# Fitting a nanobody to a Crocosphaera DUF1508 protein

The target, a DUF1508 domain-containing protein from Crocosphaera: MSSFRVHSLIVCPKHLLLVFYTDRRAYQFRVVNNQGKIFGTTEIFYTENAAENAARKCLVEQNL

The starting binder, a nanobody: EVQLVESGGRLVRTGGSLRLSCAASGSTFSIHFMGWFRQAPGKEREVVALIQLDDDRTWHADFVKGRFTISRDNAKNTVYLQMNSLKPEDTAVYYCAALDLEENRTYWGQGTQVTVSS

Modelled complex:
Amino acid sequence: MSSFRVHSLIVCPKHLLLVFYTDRRAYQFRVVNNQGKIFGTTEIFYTENAAENAARKCLVEQNL
Amino acid sequence: EVQLVESGGRLVRTGGSLRLSCAASGSTFSIHFMGWFRQAPGKEREVVALIQLDDDRTWHADFVKGRFTISRDNAKNTVYLQMNSLKPEDTAVYYCAALDLEENRTYWGQGTQVTVSS
Repeated sequence: MSSFRVHSLIVCPKHLLLVFYTDRRAYQFRVVNNQGKIFGTTEIFYTENAAENAARKCLVEQNL
Repeated sequence: EVQLVESGGRLVRTGGSLRLSCAASGSTFSIHFMGWFRQAPGKEREVVALIQLDDDRTWHADFVKGRFTISRDNAKNTVYLQMNSLKPEDTAVYYCAALDLEENRTYWGQGTQVTVSS
């Protein structure tokens, strides 16, 4: 079973930004590109907006 | 650790319908999403639809909304894509995918060809 629940799915033209939260009431993000590659870490954030902003920075860092 | 086998792709006429199936085997314990991607010749693979395995929430790409519906049968570890109102632009190899968000890993099936004729 997954250790976390998906909170929101944000769709961009070439990417899916998944924002989810853990049972600690904190958020993490993952990015899935159109070809199914997954990016993200176990870093936690305390608001959905902070997780989303981190996801968008991840796009830039990975040249997506 | 997870194997995916697609089936159901075939030639259909514009306006027709088709149902794709994806049977999952092996350990699906860590899989968070399953879904469908497609790749037309000369184009990049693109996500079509996803389903979250713990609560069956779904998402569909805008280019298929109202026409395609993802669903699953938990008892059979099978995910489906119901495709209605098919257009020639839907012609592609359709791939089943399983996403492990803890390991950042995607599992793929072999693909099934869908061809929509005029």

The site runs across the target's β-strands, where hydrophobic F4, V6, L9, L16, L18, V32 and I38 lie alongside positively charged R30. The binder covers it with all three CDR loops and part of its framework. Numbering is sequential along each chain, and every swap is in the binder. All structures and outcomes here are computed rather than measured, so take each binding effect as a prediction.

## The loops over the strands

Problem: In round 1, binder F33 in CDR1 rests on target V6 and L18, and binder L99 in CDR3 on target V32 and I38. Before we order F33→Y + L99→F, does it hurt binding?

Solution: Yes, predicted binding suffers. F99 keeps the same partners, while Y33 loses target L18. Added bulk or polarity may fit poorly, though either swap could be responsible.

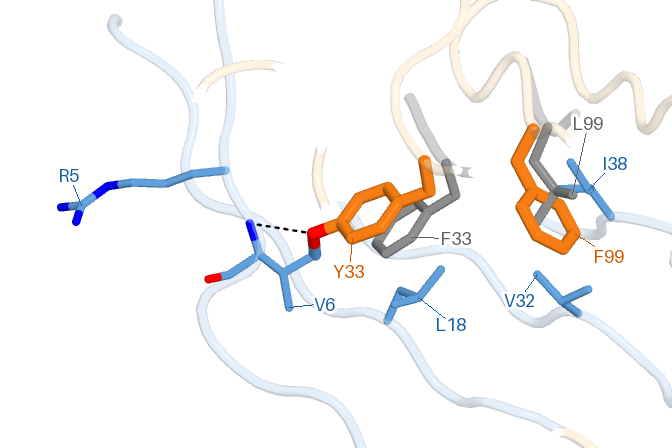
F33→Y + L99→F near target V6, L18, V32 and I38, with old side chains gray, new ones orange and target residues blue. Throughout, dashed lines are the polar contacts of just the one model drawn; the text counts only contacts that most of the models share.

Problem: Binder F33 covers target V6 and L18, and binder T106 in CDR3 hydrogen-bonds to the backbone of target G36. Does F33→W + T106→S improve recognition?

Solution: No, modelled recognition worsens. S106 keeps the bond, but W33 trades target L18 for L9, and binder L99 leaves target I38. The larger ring may disturb the packing around it.

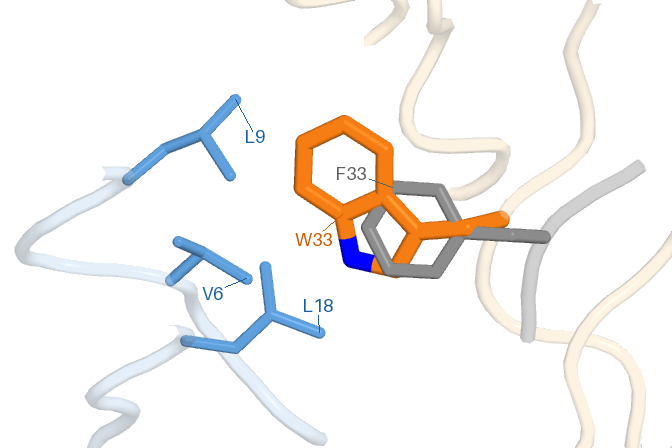
F33→W beside target V6, L9 and L18.

Problem: Binder Q52 in CDR2 lies against target V6, while binder D100 in CDR3 only grazes target I38. Would Q52→Y + D100→L strengthen the grip?

Solution: Yes, the predicted grip strengthens. Y52 still meets target V6 and adds a hydrogen bond to its backbone, while L100 stays peripheral. The bond may explain the gain, but so may removing a charge. Both swaps enter the working design, our baseline until something beats it.

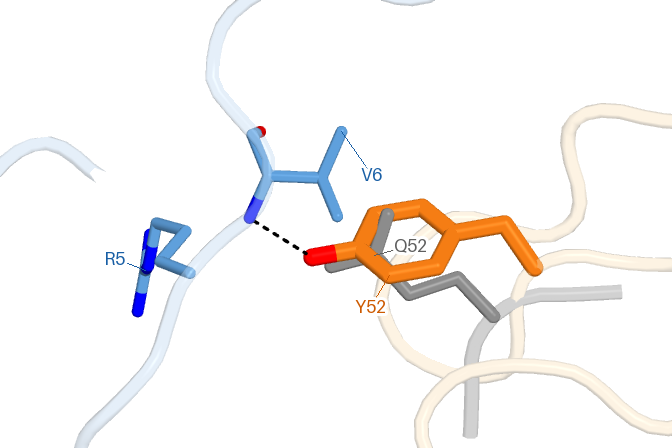
Q52→Y beside target R5 and V6.

## The rim of the site

Problem: Binder H32 in CDR1 hydrogen-bonds to target S2 and the backbone of target F4, and also leans on F4. Binder L50 in CDR2 meets target L17, and binder R105 in CDR3 skims target I38. Does H32→L + L50→F + R105→Y cost us binding?

Solution: Yes, predicted binding falls sharply. L32 keeps target F4 but forms neither bond, F50 meets target L16, and Y105 remains marginal. The lost bonds may go uncompensated here, though no swap is isolated.

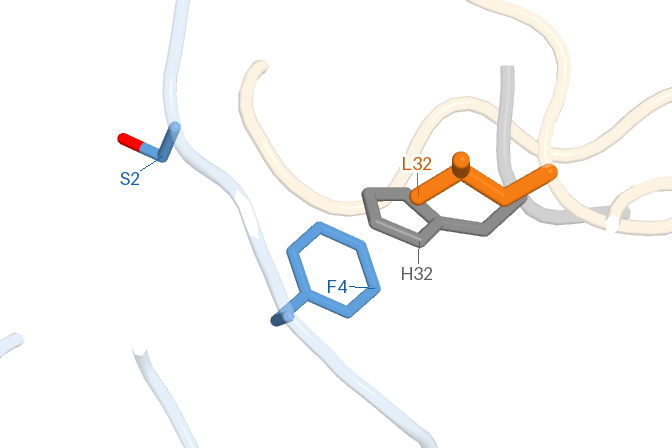
H32→L beside target S2 and F4.

Problem: Binder Y52 holds target V6. Binder N104 in CDR3 touches target I38 and hydrogen-bonds to target R30 and the G40 backbone. Is the target better recognized with Y52→N + N104→D?

Solution: No, computed recognition is much worse. The pose shifts and D104 forms a salt bridge with target R30, but N52 hardly reaches target V6. The bridge apparently cannot repay the contacts given up.

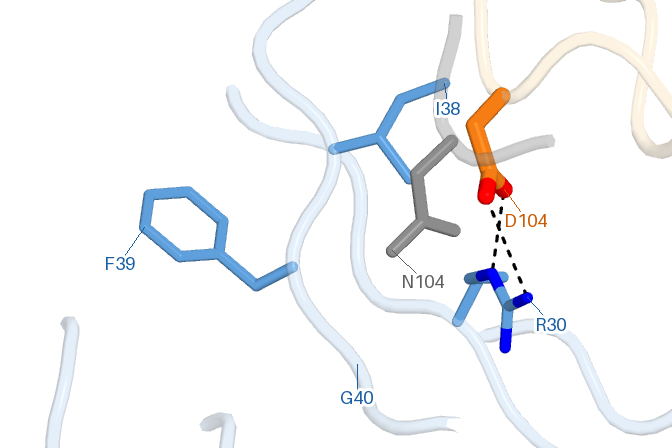
N104→D near target R30, I38 and G40.

Problem: Binder T106 hydrogen-bonds to the backbone of target G36. Would T106→L alone tighten the hold?

Solution: No, the predicted hold weakens. L106 touches target G36 without bonding, and binder F37 leaves target Q35 and G36. A hydroxyl probably suits this exposed backbone better than a hydrocarbon does.

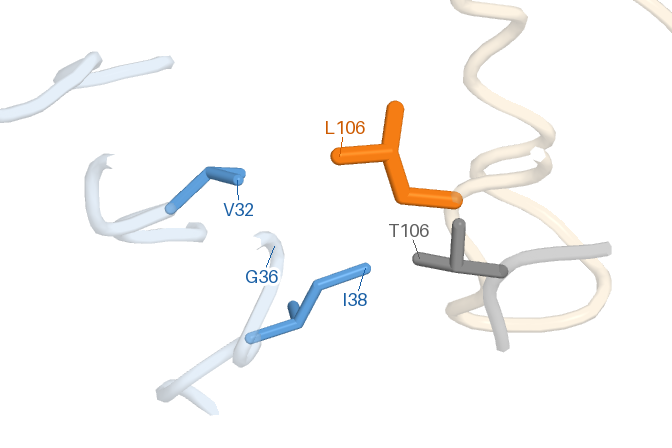
T106→L near target V32, G36 and I38.

Problem: In CDR3, binder L99 covers target V32 and I38, binder E102 meets target F4, and binder N104 bonds to target R30 and G40. If we order L99→M + E102→Y + N104→L, does binding suffer?

Solution: Yes, it is predicted to. M99 keeps its partners, and Y102 adds a backbone bond to target R30. L104 stays in contact but loses both hydrogen bonds, a plausible cost among the three changes.

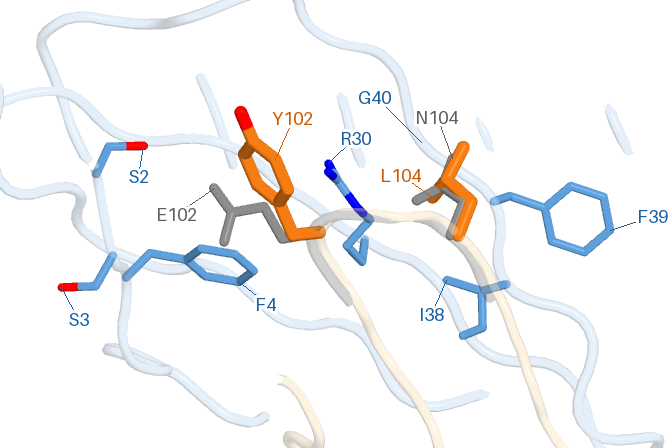
N104→L + E102→Y near target F4, R30, I38 and G40.

Problem: Binder H32 bonds to target S2 and F4, and binder Y52 to target V6. Does H32→W + Y52→F confer better recognition?

Solution: No, modelled recognition drops steeply. The new rings still touch target F4 and V6, respectively, but their hydrogen bonds are gone. Aromatic contact with the same partners seems a poor substitute.

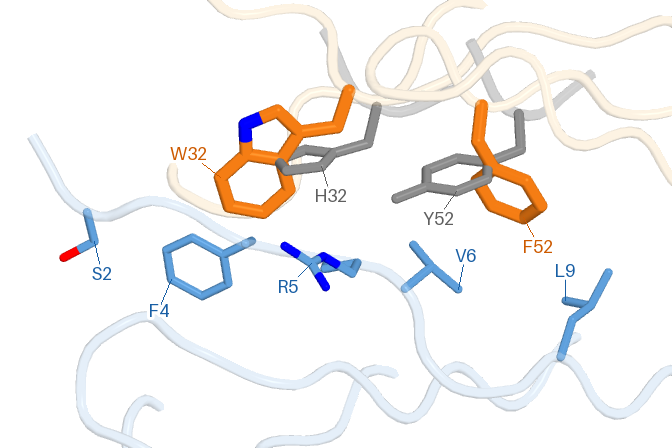
H32→W + Y52→F near target S2, F4 and V6.

## The hydrophobic face

Problem: In the working design, binder F33 meets target L9, binder W59 in CDR2 covers target V11 and H15, and binder T106 bonds to target G36. Would F33→L + W59→I + T106→L firm up the grip?

Solution: No, the prediction is far worse, and the binder cannot be placed reliably. Removing two rings and a hydroxyl may strip away too much, but there are no trustworthy contacts to confirm it.

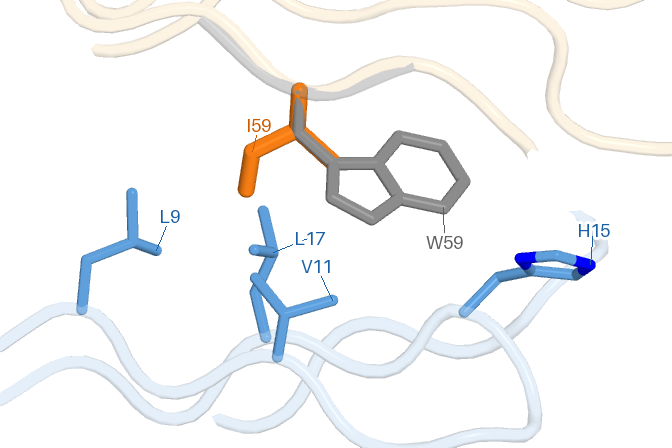
W59→I, with the variant laid onto the earlier design's pose, near target L9, V11, H15 and L17.

Problem: Binder Y52 both touches and bonds to target V6, and binder E102 lies on target F4. Before Y52→L + E102→I goes on the order sheet, does it do harm?

Solution: Yes, expected binding declines. I102 keeps target F4 and gains a backbone bond to target R30. L52 loses the bond to target V6 without finding another partner, which may account for the decline.

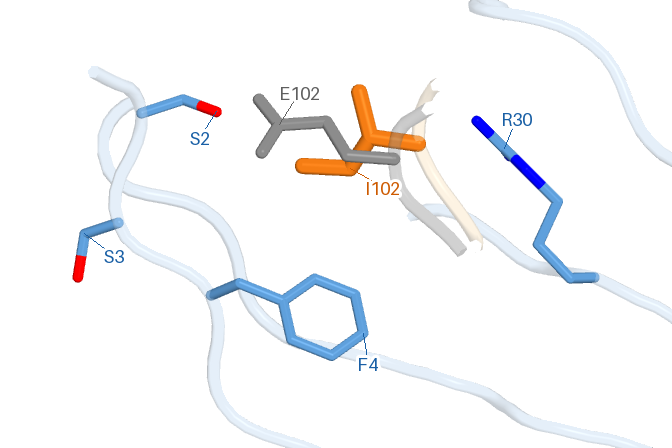
E102→I near target S3, F4 and R30.

Problem: Binder L99 sits on target V32 and I38. Binder L101, also in CDR3, contacts target F4, V19 and I38, and its backbone bonds to target R30. Does L99→N + L101→I improve recognition?

Solution: No, predicted recognition is far poorer, with no dependable pose to inspect. An amide on a greasy patch could be at fault, as could branching close to the loop's backbone.

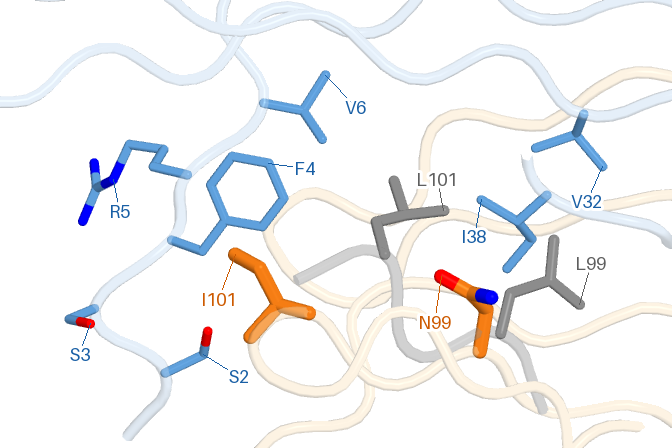
L101→I + L99→N, with the variant laid onto the earlier design's pose, near target F4, V6, V32 and I38.

Problem: Take binder L101 by itself, nestled among target F4, V19 and I38. Would L101→S strengthen binding?

Solution: No, computed binding weakens greatly. S101 retains the backbone bond to target R30 but none of the packing, suggesting that this position needs a substantial hydrophobic side chain.

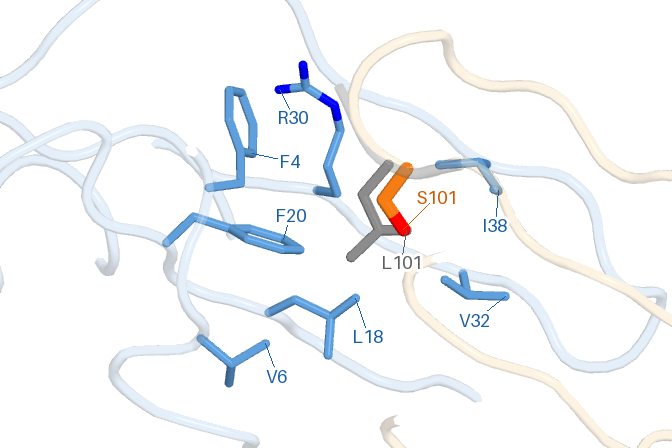
L101→S near target F4, L18, F20, R30 and I38.

Problem: Binder H32 bonds to target S2 and F4, binder Y52 to target V6, and binder N104 to target R30 and G40. Does H32→L + Y52→L + N104→D hurt binding?

Solution: No, it is actually predicted to help, and all three swaps join the working design. The pose shifts: L32 reaches target F4, L18 and F20, L52 covers target V6 and L9, and D104 forms a salt bridge with target R30. Each swap has already appeared in a losing combination, so their value probably depends on settling into this pose together.

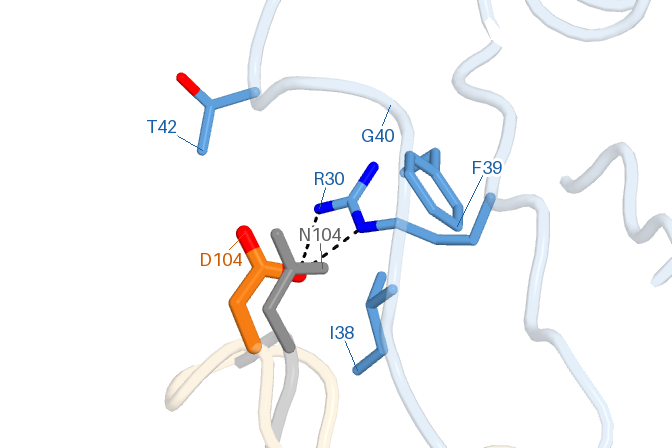
N104→D near target R30, I38, G40 and T42.

Problem: Binder F33 now rests on target L16 and L18, and binder L52 on target V6 and L9. Does F33→Y + L52→R sharpen recognition?

Solution: No, modelled recognition is far worse. The binder moves, Y33 trades target L16 for L9, R52 scarcely meets target V6, and binder L32 loses target L18 and F20. Polar groups likely suit this greasy surface poorly in this design.

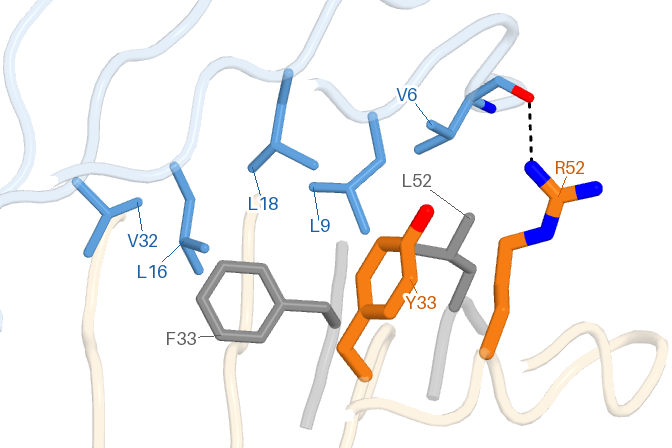
F33→Y + L52→R near target V6, L9, L16 and L18.

Problem: Binder L52 spans target V6 and L9. Would restoring tyrosine with L52→Y improve the grip?

Solution: No, the predicted grip is much weaker. Y52 recovers its bond to the target V6 backbone, but the pose shifts and binder L32 again leaves target L18 and F20. Tyrosine, part of the gain in round 3, now seems to conflict with packing elsewhere.

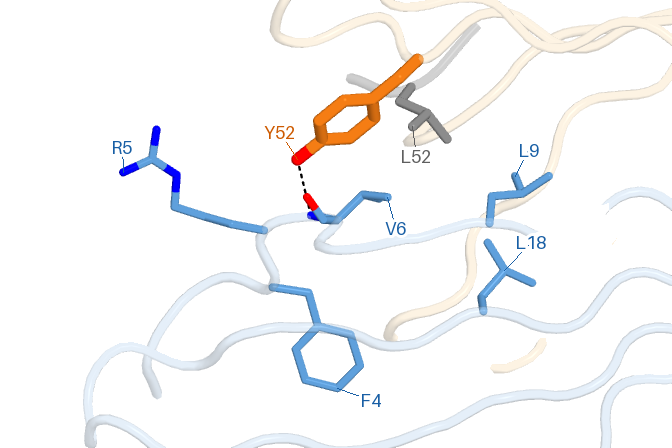
L52→Y near target V6, L9 and L18.

## Around target F20 and R30

Problem: Binder L32 fits against target F4, L18 and F20. Would ordering L32→W set binding back?

Solution: Yes, by a wide margin in the prediction. W32 touches target F4, V6 and F20, while binder D54 in CDR2 loses its packing against target R5 and V6. The bulky indole may crowd out the neighboring loop.

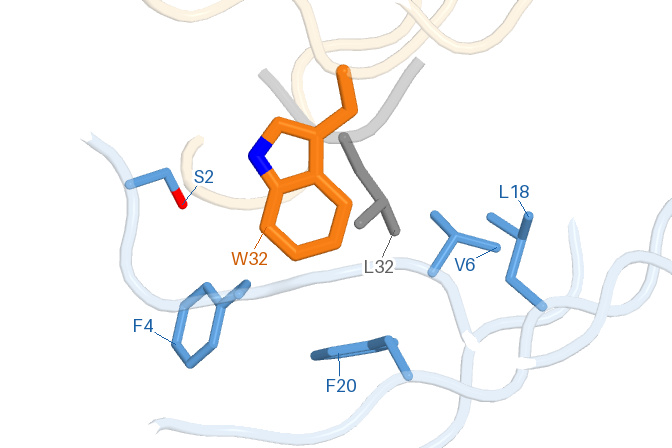
L32→W near target F4, V6, L18 and F20.

Problem: Binder F33 covers target L16 and L18, binder D104 pairs with target R30, and binder R105 brushes target I38. Does F33→W + D104→E + R105→K give better recognition?

Solution: No, computed recognition worsens. W33 keeps only target L18, K105 stays peripheral, and E104 meets target T41 instead of forming the salt bridge. Side-chain length may matter as well as charge, though the tryptophan could share the blame.

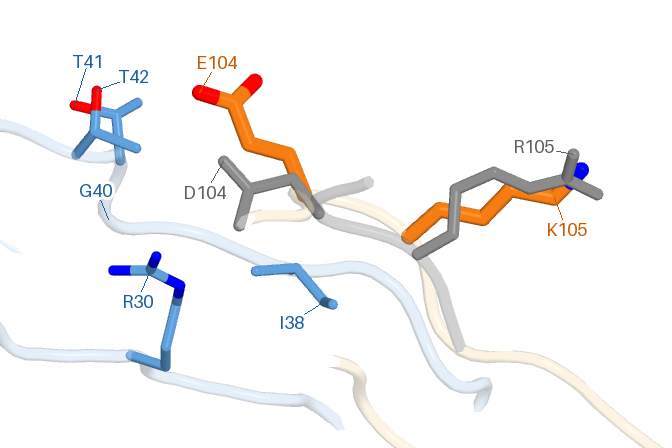
D104→E + R105→K near target R30, I38 and T41.

Problem: Binder L101 now lies against target F4 and F20. Would L101→W strengthen the hold?

Solution: Yes, predicted binding strengthens, and the swap is kept. W101 spreads over target F20, T22 and Q28, and its backbone bonds to target R30. The broad ring appears to reach surface that leucine leaves uncovered.

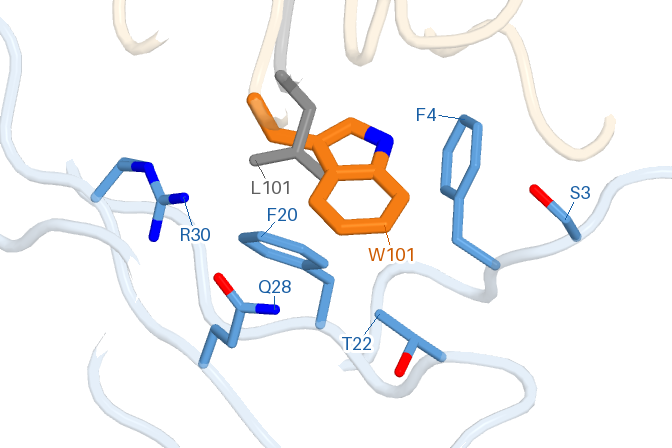
L101→W near target F20, T22, Q28 and R30.

Problem: Binder L32 now contacts target F4 and F20. Before we order L32→V, does it hurt?

Solution: Yes, predicted binding suffers. The binder's V32 touches target F4 and L18 but misses F20, probably because valine is too short. Leucine stays.

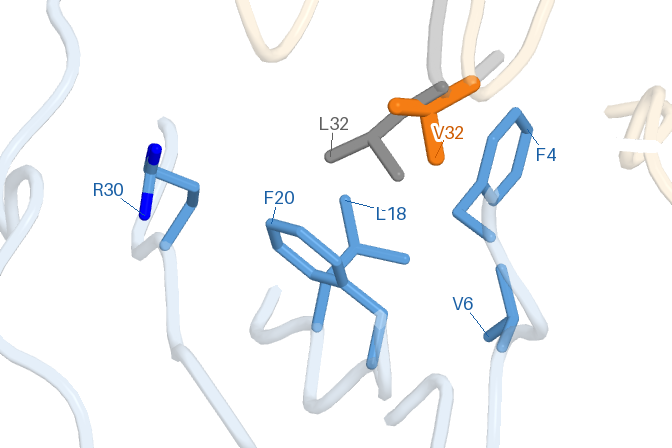
L32→V near target F4, L18 and F20.

## The whole interface

The best design overall: EVQLVESGGRLVRTGGSLRLSCAASGSTFSILFMGWFRQAPGKEREVVALILLDDDRTWHADFVKGRFTISRDNAKNTVYLQMNSLKPEDTAVYYCAALLWEEDRTYWGQGTQVTVSS

It carries H32→L + Q52→L + D100→L + L101→W + N104→D. It is predicted to bind far better than the start, with a confidently modelled interface.

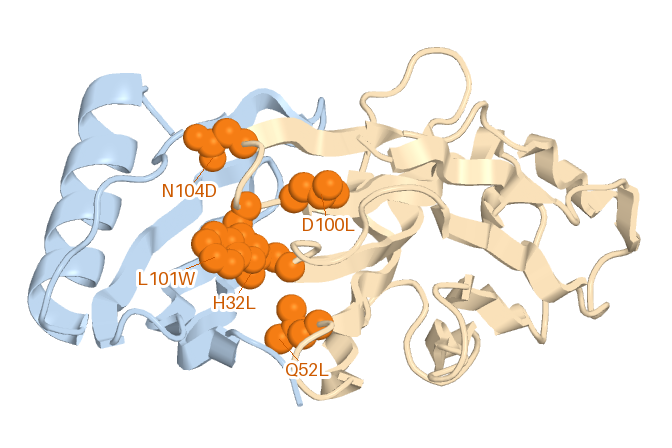
The final complex, with the target pale blue, the binder pale orange and side chains that differ from the start as orange spheres.

So what does this target want? The predictions favor hydrophobic side chains sized to its strands. Binder position 32 does best with leucine against target F4 and F20, position 52 with leucine against target V6 and L9, and position 101 with tryptophan over target F20, T22 and Q28. Single swaps support each choice in the later designs. Binder F33 on target L16 and L18, binder L99 on target V32 and I38, and binder W59 on target V11 also look worth keeping, although they are only changed in combinations.

Around that packing, the predictions favor short polar partners: a hydroxyl at binder position 106 for the backbone of target G36 and, alongside the leucines at 32 and 52, aspartate at binder position 104 for target R30.

They disfavor serine at binder position 101, tryptophan or valine at 32, leucine at 106, and every combination tried that replaces F33. They also caution against judging a hydrogen bond alone, since the one made by binder Y52 comes at a large predicted cost once its neighbors pack differently.